Fitting a nanobody to a DUF2577 family protein

The nanobody in this study covered a patch of beta strands and neighbouring loops on a DUF2577 family protein from Eubacteriales, a surface that mixed hydrophobic, acidic and polar side chains. All structures and binding outcomes here were predicted by computer rather than measured.

The target sequence: MEDNPYSSFWQAIRQEIAEQRIPANVTGTVTSAAPLKIKMGNIELDQNDVKVNALLRGDDALRLGDTVLMTPRGDQQLFYVLCKVVGA

The starting nanobody: QVQLVESGGGLVQAGGSLKVSCAASGRNTGFKTMAWFRQAPGKEREFVSGIRRDGGAKYADSVKGRFTISRDNTKNTVSLQMDSLKPEDTAVYYCAAFNLRLGDDWRASDFSYWGQGTQVTVSS

Predicted starting complex, target first:
């Protein structure tokens, strides 16, 4: 995949958001349930990179292939997994 | 604000060796992915080598076997030992960093922080 001029623009915006601590919700896909791994674009999150809503257990536990909504912590080194999302 | 500062560039004869280093300073410098890219005049910036905080390293095919990447997580530095240098290795070498672990394809657009580069010149 080729670099394009908009890549630098988006990098600058992400850096500015992190410095101002403006949260932005993101989605990810569960690529492993145990151990937990979530893919967010080209980024791989493991259990040390996330905190999961305590209600996502039992029948509601995260499973392979689930799409999740997450919100990053201000430093973007930790992601709070809030819920699963599905098509209506 | 994060700053990445490269050092160790210079002029070297073909077949020689050189080590470039990159120090991260500022807030939040525990980057999980760090890499070296290079850019020769008239060419696009290309991936050279990268390393994750856990030690997993990747190399471009053109440098595999000749270059060795390493990092010191306590000093927040990454180094590239370049052996058996060729004139084709002549370029500005850029240090790059990202807060999270990258997957299989490490492209310049994936990195959030960049150094200003250090010139490496390999004479024949």
């Amino acid at each position: 995949m080729e670099d394009n001029p908009y890549s630098s623009f988006w990098q600058a915006i992400r850096q500015e958001i992190a410095e101002q601590r403006i949260p932005a919700n993101v989605t990810g896909t569960v690529t492993s349930a145990a151990p937990l791994k979530i893919k967010m674009g080209n980024i791989e999150l493991d259990q040390n990179d996330v905190k999961v809503n305590a209600l996502l257990r039992g029948d509601d536990a995260l499973r392979l292939g689930d799409t999740v909504l997450m919100t990053p912590r201000g430093d973007q080194q930790l992601f709070y997994v809030l819920c699963k999302v599905v098509g209506a | 604000q994060v700053q990445l500062v490269e050092s160790g560039g210079g002029l070297v004869q073909a077949g020689g060796s050189l080590k470039v280093s990159c120090a991260a300073s500022g807030r939040n410098t525990g980057f999980k992915t760090m890499a070296w890219f290079r850019q020769a005049p008239g060419k696009e910036r290309e991936f050279v080598s990268g390393i994750r905080r856990d030690g997993g390293a990747k190399y471009a095919d053109s440098v595999k076997g000749r270059f060795t990447i390493s990092r010191d997580n306590t000093k927040n530095t990454v180094s590239l030992q370049m052996d058996s240098l060729k004139p084709e290795d002549t370029a500005v070498y850029y240090c790059a960093a990202f807060n999270l672990r990258l997957g299989d394809d490490w492209r310049a657009s994936d990195f959030s922080y960049w150094g200003q580069g250090t010139q490496v010149t390999v004479s024949s």

Residues are numbered sequentially along each chain, not by an antibody scheme. At the start, the binder touched the target mostly through its third binding loop, CDR3, while Lys32 in CDR1 formed a salt bridge with target Asp49. Each design made one substitution in the best binder so far, called the incumbent, and was compared with it.

The first design changed binder leucine 100 to phenylalanine. The leucine, in CDR3, rested against target Ile43, Leu45 and Phe79. Relative to the starting nanobody, predicted binding improved greatly, and this design became the incumbent. Phe100 kept those partners and also reached target Asp49, Gln76, Gln77 and Leu78, suggesting that the broad, flat ring filled a largely hydrophobic pocket more completely. Elsewhere, binder Asn28 met target Gln77, binder Asn99 gained a hydrogen bond to the target backbone, and target Asp46 switched its salt bridge from binder Arg101 to Lys32.

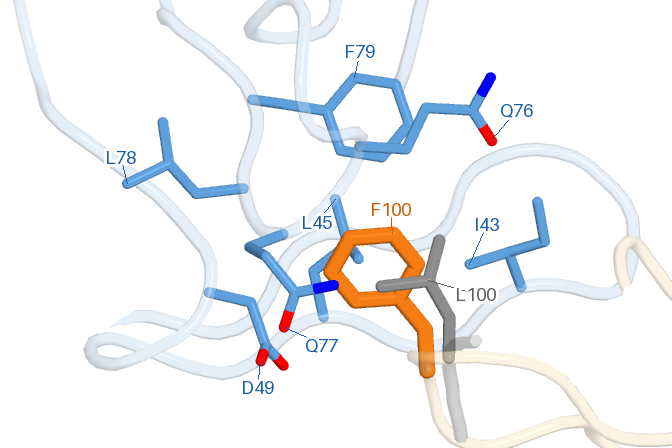
Leucine 100 (gray) to phenylalanine (orange), with target residues including Ile43, Leu45 and Phe79 in blue. Throughout, dashed lines are the polar contacts of just the one model drawn; the text follows the consensus of the predictions, so the two can differ.

Next came phenylalanine 100 to tyrosine, adding a hydroxyl to the ring that lay in that pocket. Predicted affinity went down, and Phe100 stayed. Tyr100 formed hydrogen bonds to the backbone of target Gln76, Gln77 and Leu78, but these may not have repaid the cost of stripping water from the hydroxyl.

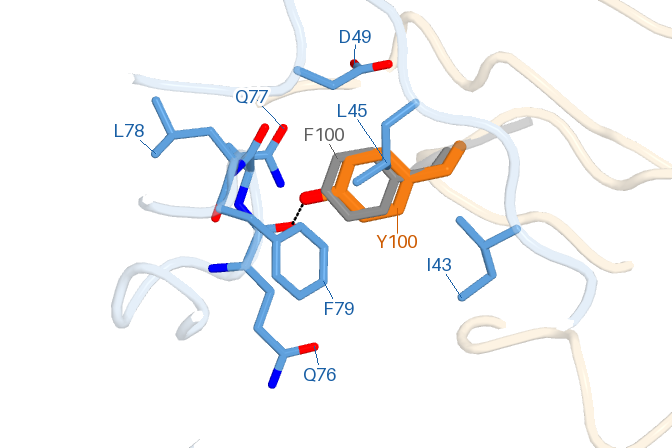
Phenylalanine 100 to tyrosine, with target residues including Gln76, Gln77 and Leu78.

Further along CDR3, a design changed glycine 103 to leucine. The glycine had hydrogen-bonded to target Asn42 through its backbone. Computed affinity was higher than the incumbent's, so the substitution was carried forward. Leu103 preserved the bond between the two backbones and lay against target Lys39, Asn42, Ile43 and Glu44. The gain probably came from covering more surface, since even lysine and glutamate have carbon stems on which a leucine can rest.

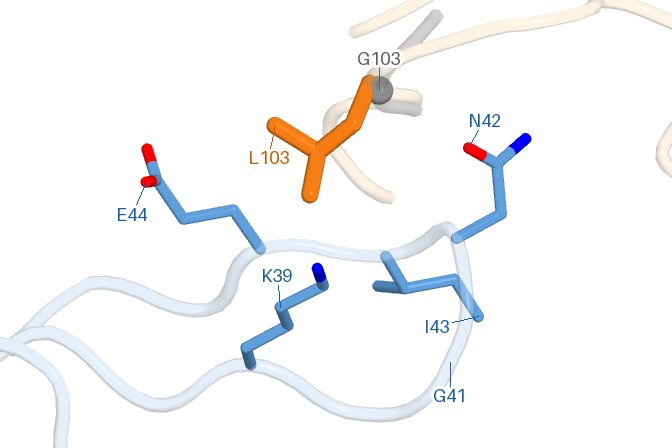
Glycine 103 to leucine, beside target Lys39, Gly41, Asn42, Ile43 and Glu44.

Serine 109 to proline altered a CDR3 residue with no consistent target contact. In the modelled complex, the change was roughly neutral for affinity and was not kept. Proline also stayed clear of the target, and the loop apparently tolerated its stiffer backbone.

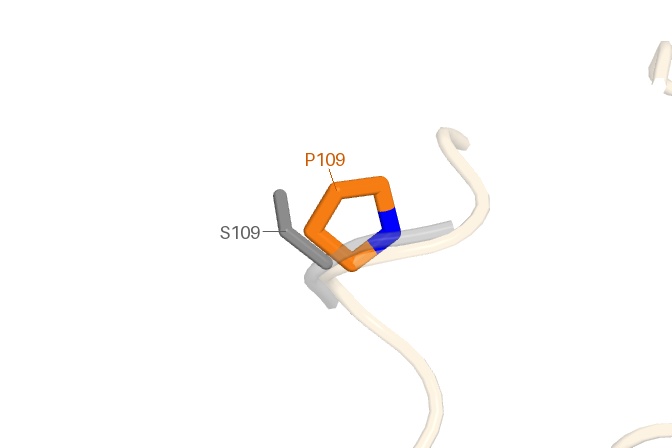
Serine 109 to proline, with no target residue near enough to draw.

Phenylalanine 98 to valine shrank a CDR3 side chain that leaned on target Ile43. Predicted binding deteriorated, and the incumbent stood. Val98 made no lasting target contact, probably because it was too short. Binder Asn99 also lost its hydrogen bond to target Gln76, and a bond gained between binder Asp110 and target Asn42 evidently did not compensate.

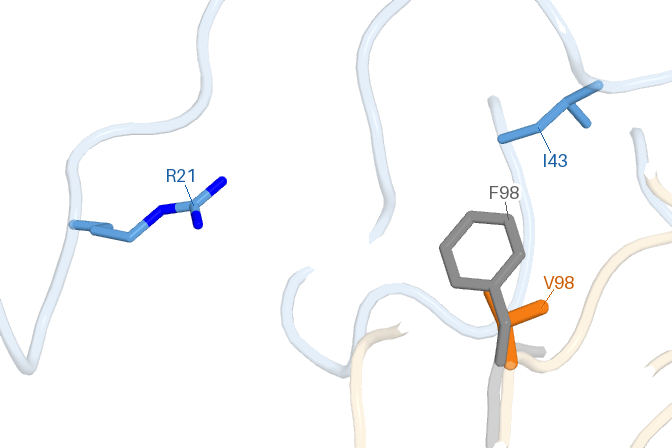
Phenylalanine 98 to valine, near target Arg21 and Ile43.

In CDR2, glycine 56 to serine added a small polar side chain at a position that did not engage the target. Predicted affinity stayed about level, so glycine was retained. The serine likewise found no partner on the target.

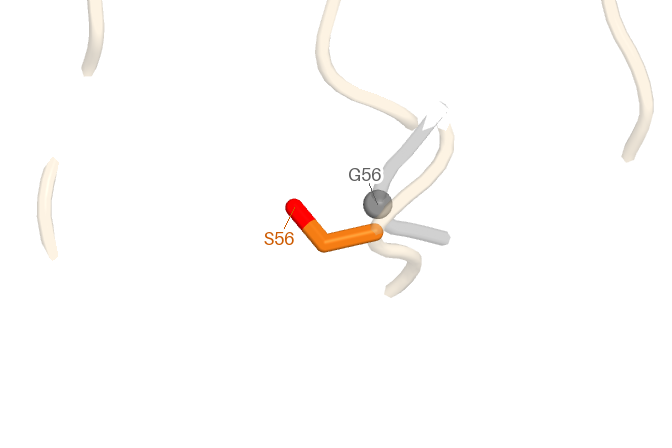
Glycine 56 to serine, with no target residue close enough to show.

Back in CDR3, asparagine 99 to threonine replaced the residue that hydrogen-bonded to the backbone of target Gln76. Expected affinity was higher, and this design became the incumbent. Thr99 gave up that bond and settled against target Gln77. Threonine branches close to the backbone, so it may have steadied the loop beside Phe100 while offering a compact surface to the target.

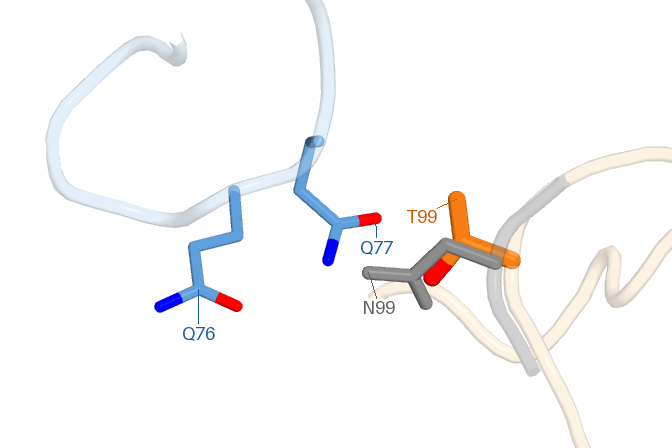
Asparagine 99 to threonine, beside target Gln76 and Gln77.

Phenylalanine 100 to glycine removed the binder ring that now touched target Ile43, Leu45, Asp49, Gln77, Leu78 and Phe79. This was predicted to be a strongly affinity-reducing change and was discarded. The nanobody could no longer be placed reliably on the target, which suggested that this side chain anchored the interface, although glycine may also have loosened the loop.

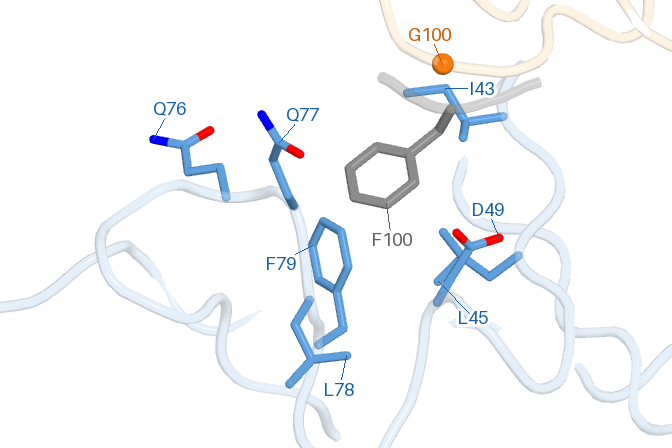
Phenylalanine 100 to glycine, with target residues including Ile43, Leu45 and Phe79.

Phenylalanine 100 to isoleucine offered the same pocket a branched hydrophobic side chain. Modelled binding deteriorated sharply, leaving the incumbent in place. Ile100 touched target Ile43, Leu45, Gln77 and Phe79 but missed Asp49 and Leu78. Binder Asn28 and Phe98 lost their target contacts, while binder Tyr113 picked up target Gln77. Hydrophobicity without the ring's shape and reach seemed insufficient.

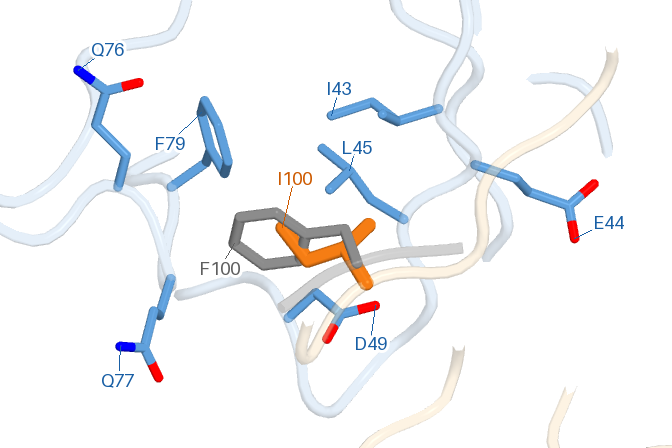
Phenylalanine 100 to isoleucine, with target residues including Ile43, Leu45, Gln77 and Phe79.

Aspartate 105 to glycine removed a charge from a CDR3 residue whose backbone hydrogen-bonded to target Asn42. Computed affinity was essentially flat, and the aspartate stayed. Gly105 only grazed Asn42, so neither the acidic side chain nor that bond appeared to contribute much.

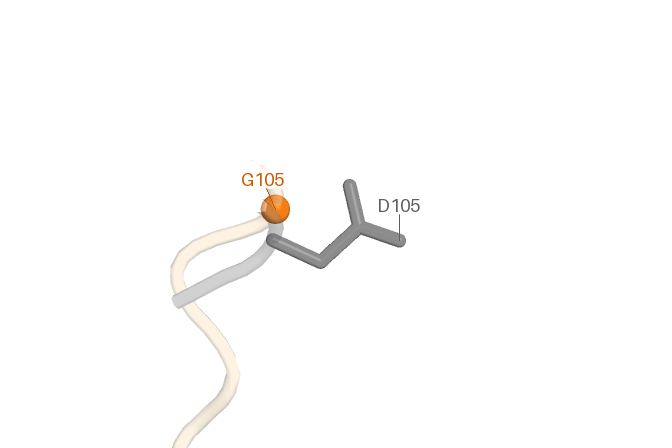
Aspartate 105 to glycine, with no target residue near enough to draw.

Phenylalanine 100 to arginine put a positive charge where the binder's ring met both the hydrophobic pocket and target Asp49. Predicted affinity was far lower than the incumbent's, and the design was dropped. Arg100 formed a salt bridge with Asp49 and hydrogen bonds to the backbone of target Gln76 and Gln77, but binder Asn28 and Thr99 lost touch with Gln77. Placing a charge among hydrophobic residues probably cost more than the new bonds returned.

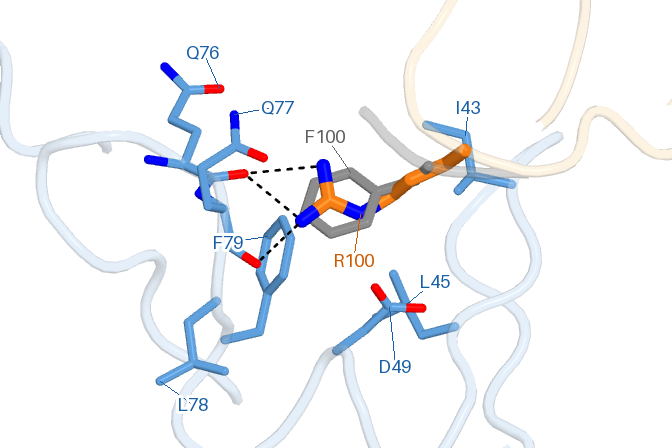
Phenylalanine 100 to arginine, with target residues including Asp49, Gln76 and Gln77.

Arginine 101 to threonine changed a CDR3 residue that by now held target Glu44 through both a salt bridge and a hydrogen bond between backbones. The substitution was about neutral for modelled affinity and was not adopted. Thr101 lost the salt bridge but kept the backbone bond and rested against Glu44, suggesting that the charge was dispensable.

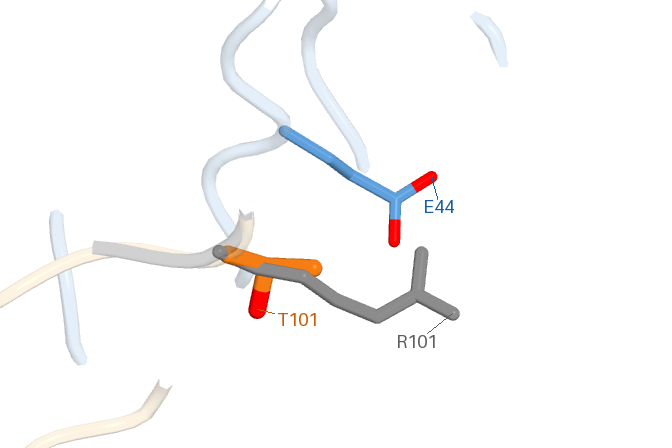
Arginine 101 to threonine, beside target Glu44.

Phenylalanine 100 to methionine exchanged the binder's pocket-filling ring for a flexible hydrophobic chain. Relative to the incumbent, predicted binding worsened greatly, so phenylalanine remained. Met100 reached only target Ile43, Leu45 and Phe79, as the original leucine had, and target Gln77 lost binder Asn28 while gaining a hydrogen bond from binder Tyr113. The slimmer chain probably left the pocket underfilled.

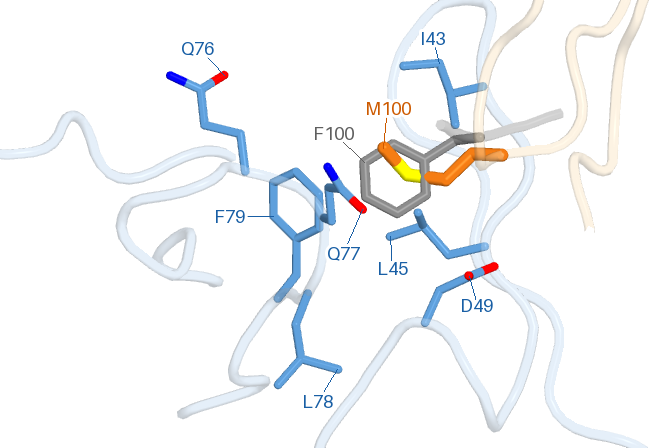
Phenylalanine 100 to methionine, with target residues including Ile43, Leu45 and Phe79.

Leucine 102 to tyrosine enlarged a CDR3 residue that only brushed target Asn42 and Ile43. Expected affinity fell steeply, and the leucine was kept. Tyr102 actually made fuller contact with both residues, so the contacts did not explain the loss. One possibility is that the bulky ring disturbed the loop's own shape.

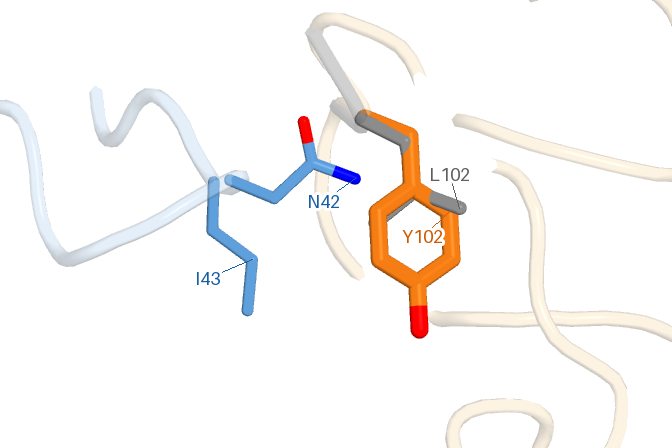
Leucine 102 to tyrosine, beside target Asn42 and Ile43.

Aspartate 110 to glutamate lengthened an acidic CDR3 side chain in marginal contact with target Asn42. Computed affinity was similar to that of the incumbent, which stayed. Glu110 carried the same charge and made the same glancing contact, presumably changing little for the target.

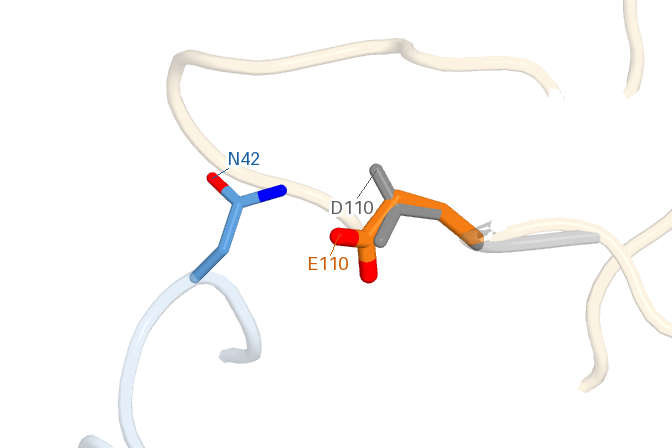
Aspartate 110 to glutamate, near target Asn42.

Phenylalanine 100 to tryptophan put a larger aromatic group where the binder's ring sat against target Ile43, Leu45, Phe79 and their neighbours. In the modelled complex, this change greatly reduced affinity and was set aside. Trp100 touched all the same residues plus target Gln76, but the nanobody shifted position. Binder Lys32 lost its salt bridge with target Asp46, and binder Thr99 left target Gln77. The double ring was probably too large to fit without displacing the binder.

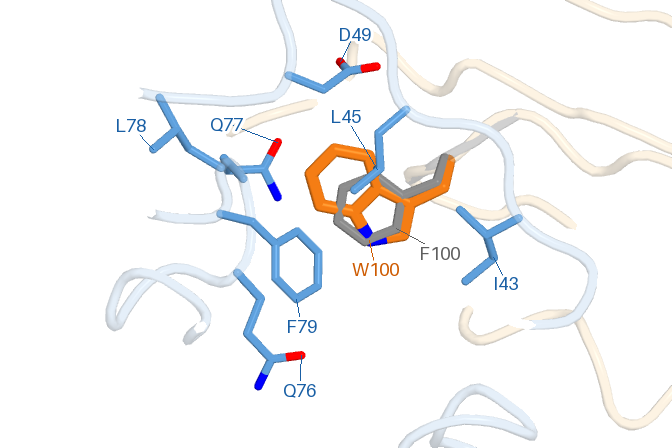
Phenylalanine 100 to tryptophan, with the old binder laid onto the new pose near target Ile43, Leu45 and Phe79.

Leucine 102 to valine shortened the binder side chain that skimmed target Asn42 and Ile43. Predicted binding deteriorated, and the incumbent was retained. Val102 kept only a faint contact with Asn42. So small a difference hardly explained the result, but together with the tyrosine design it hinted that leucine's size and shape helped organise CDR3.

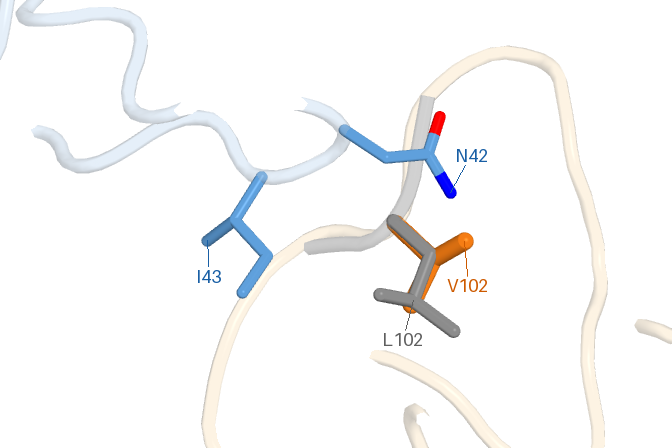
Leucine 102 to valine, beside target Asn42 and Ile43.

The best design overall combined leucine 100 to phenylalanine, glycine 103 to leucine and asparagine 99 to threonine. It was predicted to bind far better than the starting nanobody, though confidence in its modelled interface was only moderate.

Its sequence: QVQLVESGGGLVQAGGSLKVSCAASGRNTGFKTMAWFRQAPGKEREFVSGIRRDGGAKYADSVKGRFTISRDNTKNTVSLQMDSLKPEDTAVYYCAAFTFRLLDDWRASDFSYWGQGTQVTVSS

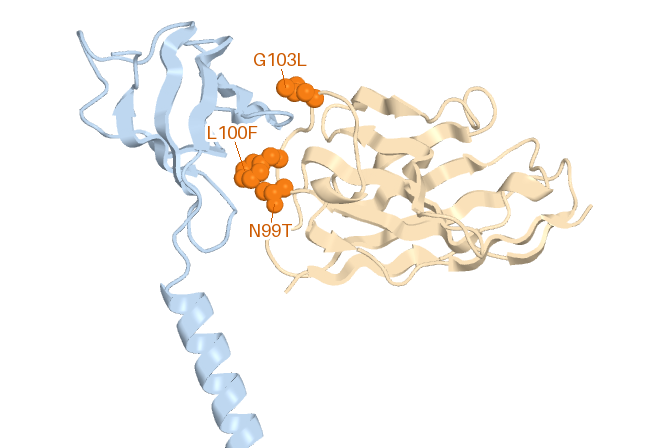
The final complex, with the target pale blue, the binder pale orange and the substituted side chains as orange spheres.

Above all, the predictions favored phenylalanine at binder position 100, seated against target Ile43, Leu45 and Phe79. Smaller, more flexible, larger and more polar alternatives all fared worse, even when they added hydrogen bonds or a salt bridge. Around that anchor, they favored leucine over glycine at 103 to cover target Lys39 and Asn42 through Glu44, a compact threonine at 99 against target Gln77, and phenylalanine over valine at 98 to reach target Ile43. Binder Leu102 was best left alone despite its light contact, since both a smaller and a bulkier replacement weakened predicted binding.

Backbone hydrogen bonds from binder positions 101 and 103 to target Glu44 and Asn42 survived side chain changes, while the salt bridges from binder Lys32 to target Asp46 and Asp49 were never tested directly. The substitutions tried at 56, 101, 105, 109 and 110 made little difference. On this surface, the predictions favored closely fitting, mostly hydrophobic side chains along CDR3, with charge and excess bulk kept out of the central pocket.